The target was a bacterial pterin-binding domain-containing protein.

Target sequence: MAGKIKMIIDRIVEVKTNGVTSLVPMTKAKLILIGINPLKYDETTADDPDIIDKLIKYAKESGIEIASK

Starting minibinder: NSLEKELESKLLEKEMLELLKILIKILRKEAKKKEAGEESEHDKKIRTRILNAVNLAREAFKDMKRKGIKISKRIKSLMEELERLVSYVFSQ

Structure prediction before any mutation:
Amino acid sequence: MAGKIKMIIDRIVEVKTNGVTSLVPMTKAKLILIGINPLKYDETTADDPDIIDKLIKYAKESGIEIASK
Amino acid sequence: NSLEKELESKLLEKEMLELLKILIKILRKEAKKKEAGEESEHDKKIRTRILNAVNLAREAFKDMKRKGIKISKRIKSLMEELERLVSYVFSQ
């Protein structure tokens, strides 16, 4: 399966920025600092469960609920 | 509106300060490792991650300026400190 990492990243950025586009690079920088470089993932990227778990945990800490399935 | 833009500016100020403080804290740790001669191959990967995040902070700063968002003296000061630390940590 592929593309789920990109979808979760996009969801996190969308929710955290809420249309304030200057927040986008700040949000991406914070993701990089936890080991997730948004530029490494696209629609063809395999669904690495370790990265998905990191993203779900990070989202939960920010009050964002991501479907785990 | 004026109120909506004021709230956005305060949010951007808060988030930018938080990011810069995190980056500066990380870079100070890296600078201490360099001073002590405690550098490893793992540090190269950490430094690449740090530089990528610094570049995104630079992008955020430029975007705020381009959009005419007021840049506080505190953000300017932290950006200067960030650049000094980056220069030191990534120098030969």
């Amino acid at each position: 399966m592929a593309g789920k990492i990109k979808m979760i990243i996009d969801r996190i950025v969308e929710v955290k920025t809420n249309g304030v586009t200057s927040l986008v690079p700040m949000t991406k920088a914070k993701l990089i600092l936890i080991g997730i470089n948004p530029l490494k993932y696209d629609e063809t990227t395999a669904d690495d469960p370790d990265i998905i778990d990191k993203l779900i945990k990070y989202a939960k800490e920010s009050g964002i609920e991501i479907a785990s399935k | 509106n004026s109120l909506e833009k004021e709230l956005e500016s305060k949010l951007l100020e808060k988030e930018m300060l938080e990011l810069l403080k995190i980056l500066i804290k990380i870079l100070r740790k890296e600078a201490k490792k360099k001073e002590a001669g405690e550098e490893s191959e793992h540090d190269k990967k950490i430094r690449t991650r740090i530089l990528n995040a610094v570049n995104l902070a630079r992008e955020a700063f430029k975007d705020m300026k381009r959009k005419g968002i007021k840049i506080s003296k505190r953000i300017k000061s932290l950006m200067e400190e960030l650049e000094r630390l980056v220069s030191y940590v990534f120098s030969q």

All structures and effects described here came from computational prediction and may not reflect real binding.

## Mutant 1: L11Q

L11Q, in the binder's first helix, was predicted to be a neutral change. Leucine had packed against target L23. Glutamine kept that contact and added a hydrogen bond to the backbone of target K16, perhaps trading some nonpolar burial for a polar interaction. The starting design remained the running best.

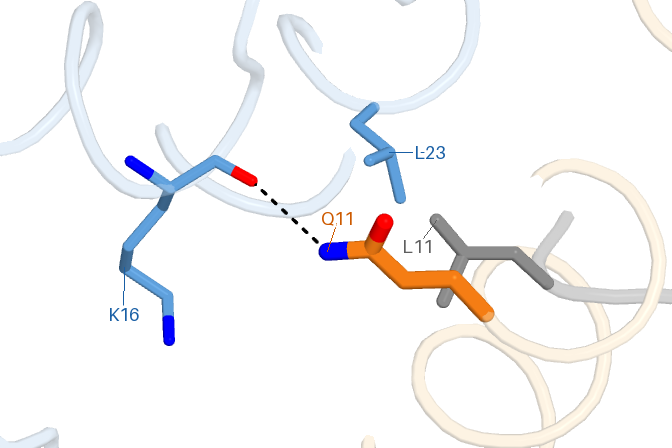
L11Q beside target K16 and L23, with the old side chain in gray, the new one in orange and target residues in blue. Each close-up shows one of several predicted models, with close polar atoms joined by dashes; a bond that most other predictions lack is treated as absent in the text.

## Mutant 2: D63T

One would have expected the D63T mutant to bind far more weakly than the running best. The aspartate, in the binder's second helix, had rested against target S22 and hydrogen-bonded to it. Threonine gave no reliable model of the complex and was rejected. Its hydroxyl may have been a poor substitute for the carboxylate, which reaches farther and accepts hydrogen bonds more strongly.

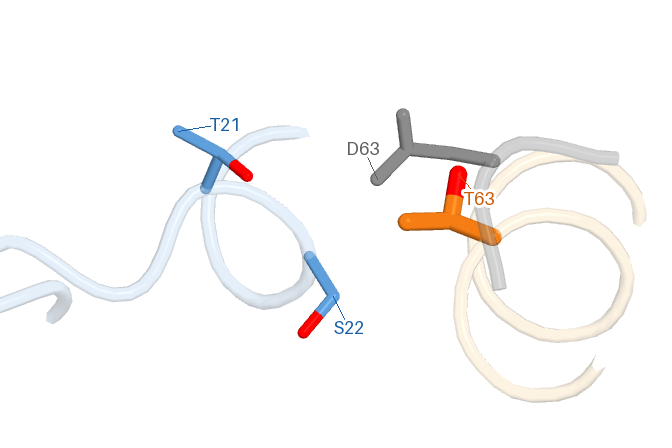
D63T with target T21 and S22.

## Mutant 3: A60K

With A60K introduced in the second helix, predicted affinity fell sharply. The alanine's methyl group had sat against target P25 and M26, whereas the lysine mutant could not be placed on the target with confidence. A long, charged side chain probably did not fit this close, nonpolar contact, and alanine stayed.

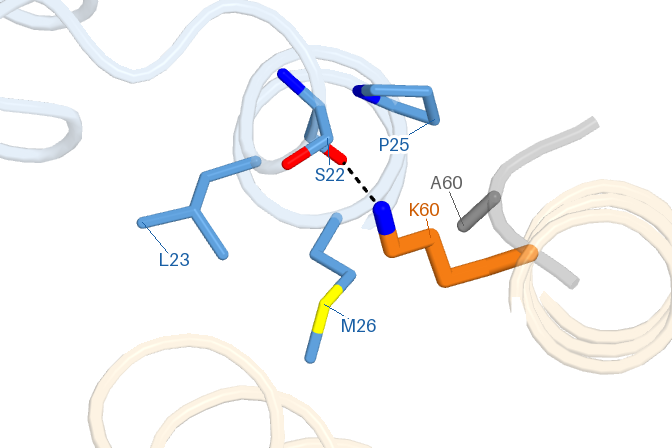
A60K with target S22, L23, P25 and M26.

## Mutant 4: D63V

The computed verdict on D63V was greatly reduced binding. Valine could not make aspartate's hydrogen bond to target S22, and no dependable binding mode emerged. Like threonine, it is uncharged and branches next to the backbone, which is unfavorable in a helix. Either the lost carboxylate or the branching could have explained both results, and D63 was kept.

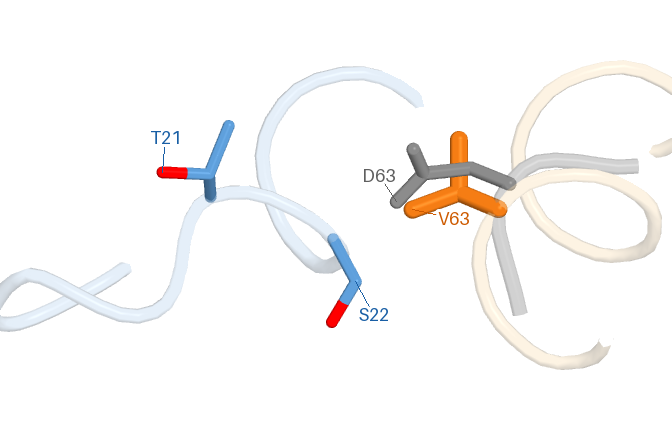
D63V with target T21 and S22.

## Mutant 5: A60W

The A60W mutant had a modelled affinity far below that of the running best and was discarded. Where alanine had fitted against target P25 and M26, tryptophan left the binder's position uncertain. A largely nonpolar ring had fared as poorly as lysine, which pointed to size as the shared problem.

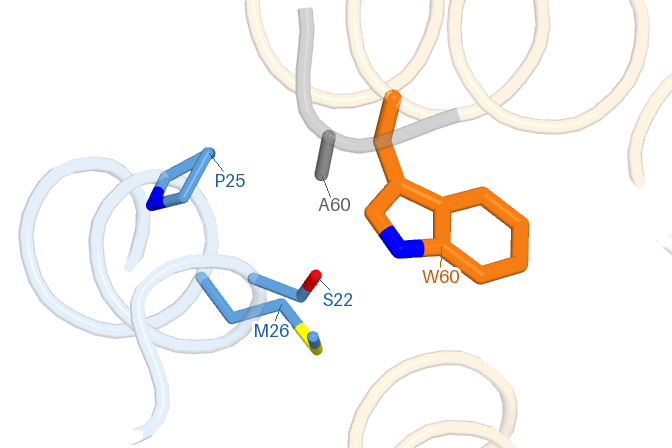
A60W with target S22, P25 and M26.

## Mutant 6: L56T

Predicted affinity after L56T was much lower. From the second helix, the leucine had covered target P25, K28, A29 and I32, spanning successive turns of a target helix. The threonine mutant yielded no trustworthy complex, plausibly because a shorter, more polar side chain could not fill this mostly hydrophobic patch. Leucine was retained.

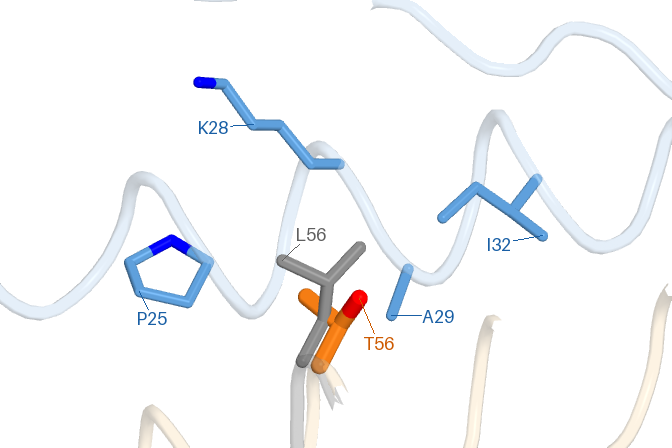
L56T with target P25, K28, A29 and I32.

## Mutant 7: L19F

L19F probably made a far worse binder, according to the prediction. The leucine had reached from the first helix to target M26 and A29. With phenylalanine, no convincing arrangement of the two proteins was found, and the substitution was dropped. The flat, rigid ring may have been too bulky for the space that leucine occupied.

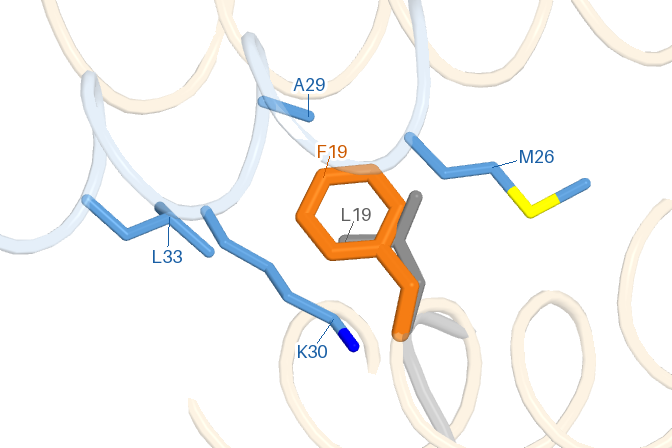
L19F laid onto the earlier design's pose, with target M26, A29, K30 and L33.

## Mutant 8: E8M

The E8M mutant was expected to bind about as tightly as the running best. Glutamate, early in the first helix, had lain against V20 in a target loop, and methionine did the same. The contact seemed to need only the nonpolar stem that both side chains offer. E8M was not carried forward.

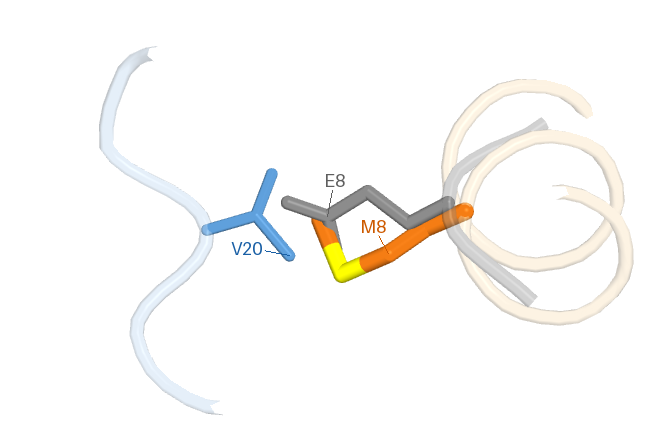
E8M with target V20.

## Mutant 9: N52D

With N52D introduced in the second helix, predicted affinity rose. Asparagine had packed against target I32, but aspartate only grazed I32 and the target loop residue N37, and binder R49 lost its contact with target L33. These contacts did not explain the gain, although a negative charge may have suited a target surface bearing K28 and K40. The mutant became the running best.

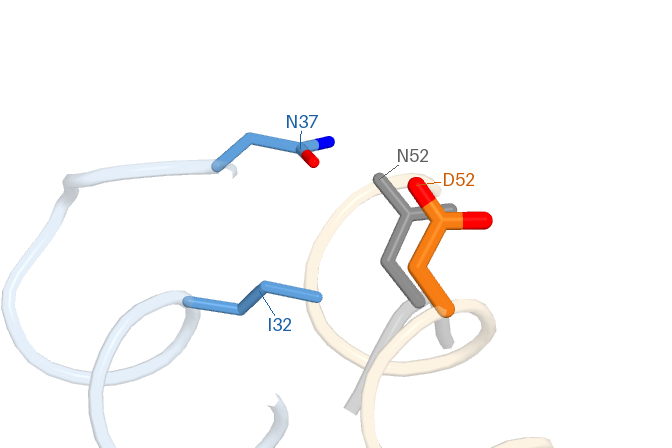
N52D with target I32 and N37.

## Mutant 10: K32G

The verdict on K32G was unchanged predicted binding. Neither lysine nor glycine at this first-helix position made lasting contact with the target. Glycine tends to destabilize helices, but no cost was apparent here. The running best remained the design carrying N52D alone.

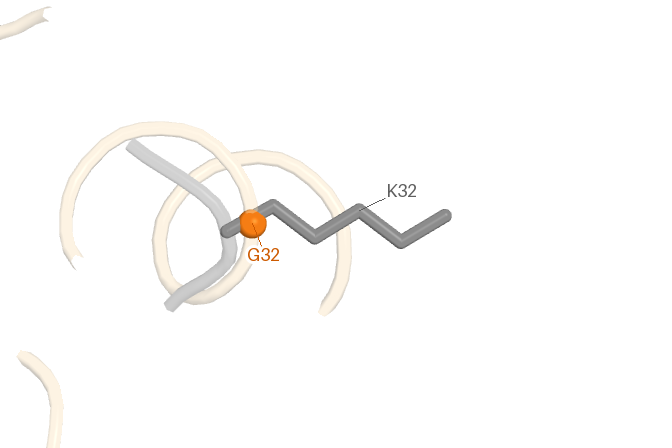
K32G, with no target residue close enough to be drawn.

## Mutant 11: K67H

The K67H mutant roughly matched the running best in computed affinity. Lysine, late in the second helix, had hydrogen-bonded to target T21 and S22. Histidine merely leaned on T21, while binder D63 gained a hydrogen bond to the backbone of target S22. The new interactions may have offset the lost ones, so lysine appeared replaceable, though it was kept.

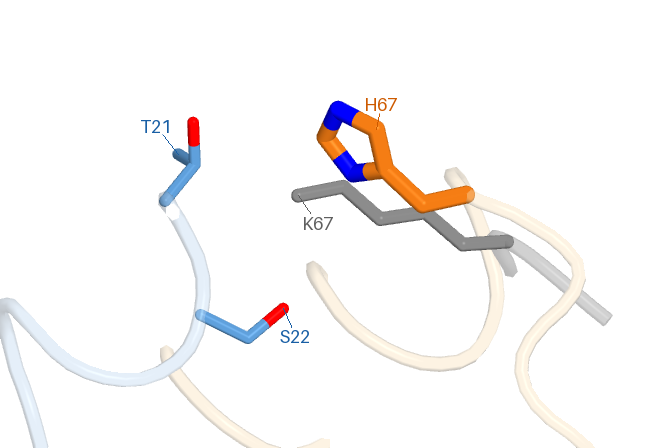
K67H with target T21 and S22.

## Mutant 12: S40T

Expected affinity after S40T was about the same. This binder loop position had no consistent contact with the target as either serine or threonine. Binder D52 and L56 both picked up packing against target I32, but that distant adjustment brought no evident benefit, and the substitution was not adopted.

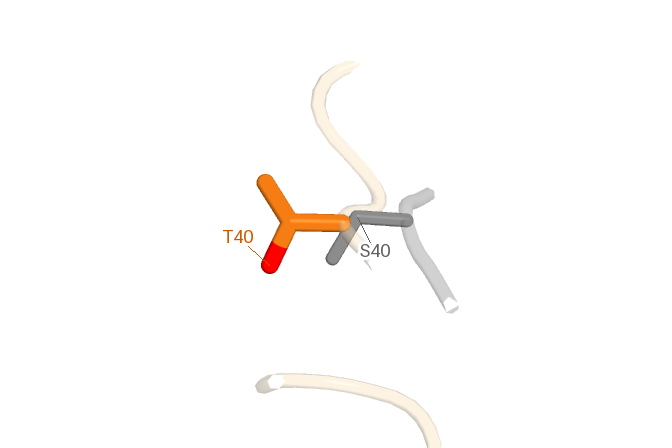
S40T, with no target residue near enough to appear.

## Mutant 13: L19M

L19M was predicted to give a worse binder. In the running best, leucine packed against target M26, A29 and K30, whereas methionine kept M26 and A29 but lost K30. The setback was milder than with phenylalanine, perhaps because a flexible chain could adapt where a ring could not. Both results suggested that leucine's compact, branched shape mattered beyond its hydrophobicity, and it stayed.

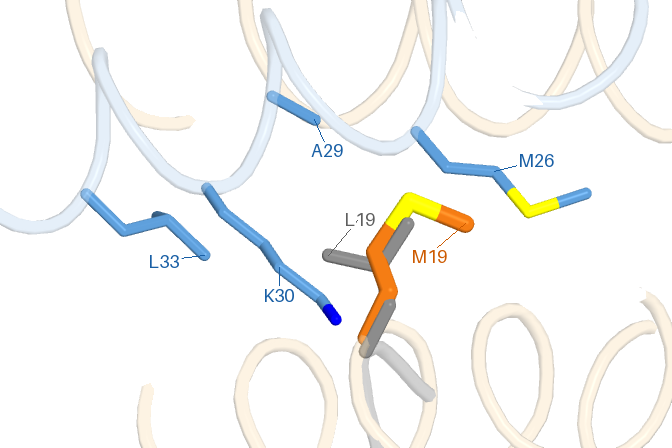
L19M with target M26, A29, K30 and L33.

## Mutant 14: I69N

One would have expected the I69N mutant to bind about as well as the running best. Isoleucine, in the loop after the binder's second helix, only brushed target S22, as did asparagine. Binder K67 lost its hydrogen bond to that serine without an evident penalty, consistent with the tolerance of K67H. The running best did not change.

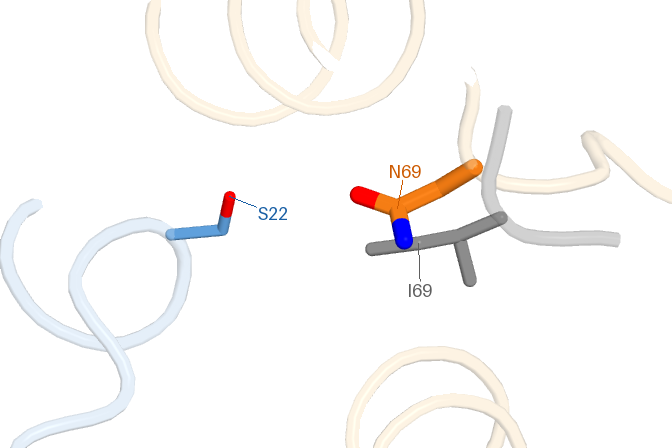
I69N with target S22.

## Mutant 15: R49D

With R49D introduced in the second helix, predicted affinity rose substantially. Arginine had packed against target I32 and G35. Aspartate kept the I32 contact, hydrogen-bonded to target N37 and formed a salt bridge with target K40, while binder D52 gained packing against target L39.

The charge reversal probably replaced repulsion near K40 with attraction, and the shorter side chain may have let this end of the helix settle closer to the target. The mutant, carrying both N52D and R49D, became the running best.

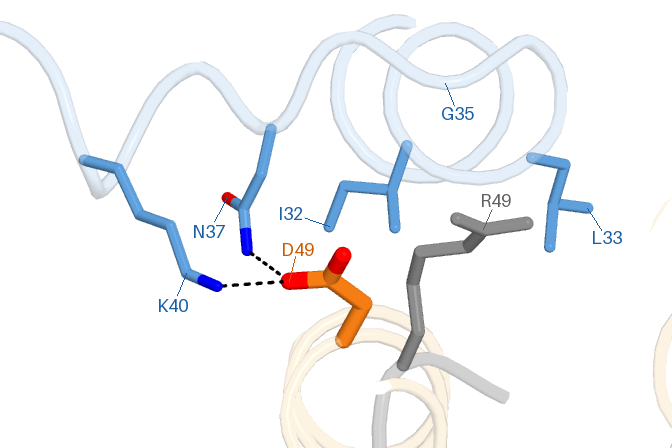
R49D with target I32, L33, G35, N37 and K40.

## Mutant 16: E80A

The modelled verdict on E80A was essentially unchanged binding. The position lay in the binder's third helix, and neither glutamate nor alanine engaged the target steadily. Removing a charge away from the interface appeared to matter little, and the substitution was left out.

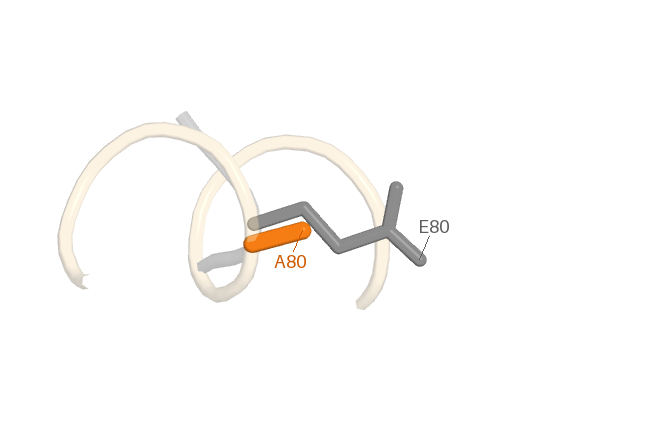
E80A, with no target residue within drawing range.

## Mutant 17: A60L

The A60L mutant fell far below the running best in predicted affinity and was rejected. Alanine had packed against target P25 and M26, but leucine made only glancing contact with target S22 and M26. The disturbance spread to the first helix, where binder M16, L19 and L23 lost their packing against target M26, K30 and L33, respectively, although binder E15 gained a contact with M26.

Leucine seemed to wedge the proteins out of their close fit. Together with lysine and tryptophan, it suggested that position 60 had little room for a large side chain of any chemistry.

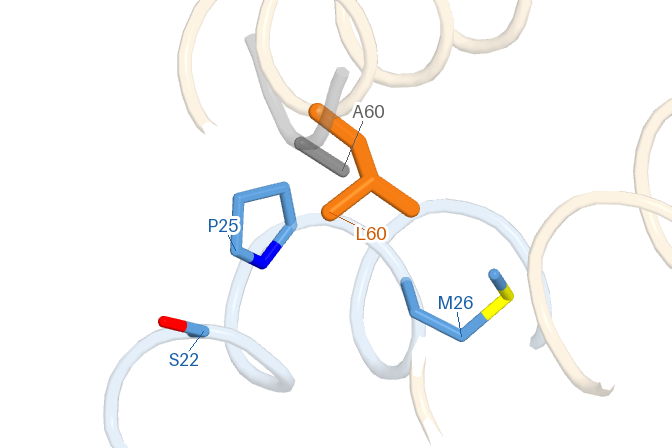
A60L with target S22, P25 and M26.

## Mutant 18: E15Q

Computed affinity after E15Q held steady. Glutamate, in the first helix, had packed against target L23 and formed a salt bridge with target K30. Glutamine preserved the packing and hydrogen-bonded to K30 instead. A neutral polar partner apparently sufficed, possibly because binder E18 also offered that lysine a negative charge. E15Q was not taken up.

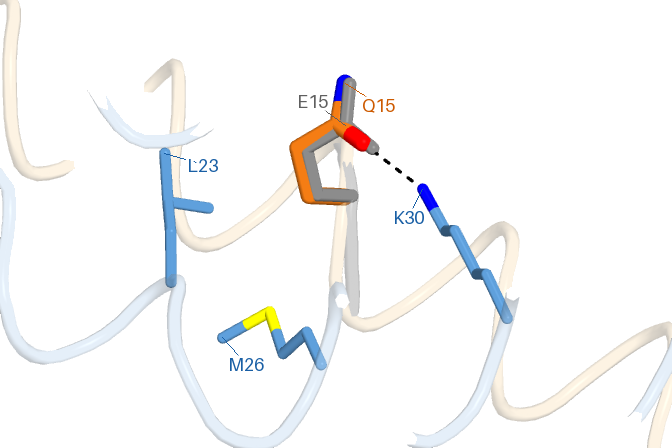
E15Q with target L23, M26 and K30.

## The resulting design

The best design overall carried N52D and R49D. Its interface was modelled with confidence, and it was predicted to bind far better than the starting design.

Final sequence: NSLEKELESKLLEKEMLELLKILIKILRKEAKKKEAGEESEHDKKIRTDILDAVNLAREAFKDMKRKGIKISKRIKSLMEELERLVSYVFSQ

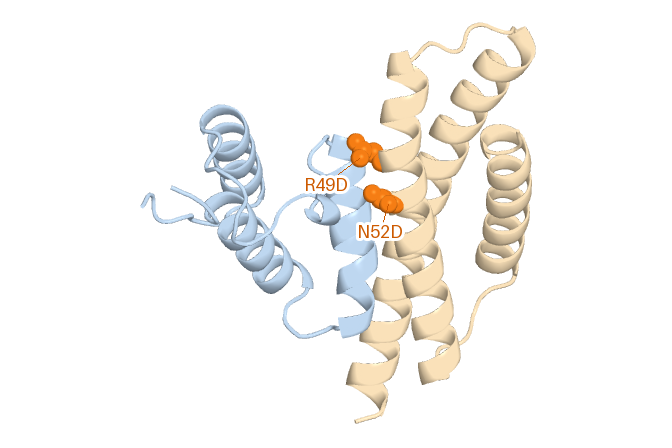
The whole final complex, with the target in pale blue, the binder in pale orange and the side chains that differ from the start, D49 and D52, as orange spheres.

## What the target wants

The predictions favored two binder helices lying along the target helix that runs from T21 to L33, with a closely fitted nonpolar center. Binder position 60 called for a small side chain, alanine, against target P25 and M26. Leucine was preferred at position 19, against target M26, A29 and K30, and at position 56, against target P25, K28 and A29. Binder L12, M16, I22, L23 and A53 completed this surface but were never varied.

At the ends of the interface, the predictions favored aspartate. Binder D63 hydrogen-bonded to target S22 at one end. At the other, binder D49 engaged target N37 and K40, while binder D52 finished with a hydrogen bond to N37 and packing against target L39. R49D gave the largest predicted gain, though it was tried only with N52D already present. Binder positions 8, 11, 15, 67 and 69 each tolerated the substitution tried without improving, as did positions 32, 40 and 80 away from the interface.

The models argued against bulk at binder position 60, phenylalanine or methionine at 19, threonine at 56, and threonine or valine at 63. They also disfavored arginine at 49, where an acidic side chain could pair with the target's K40.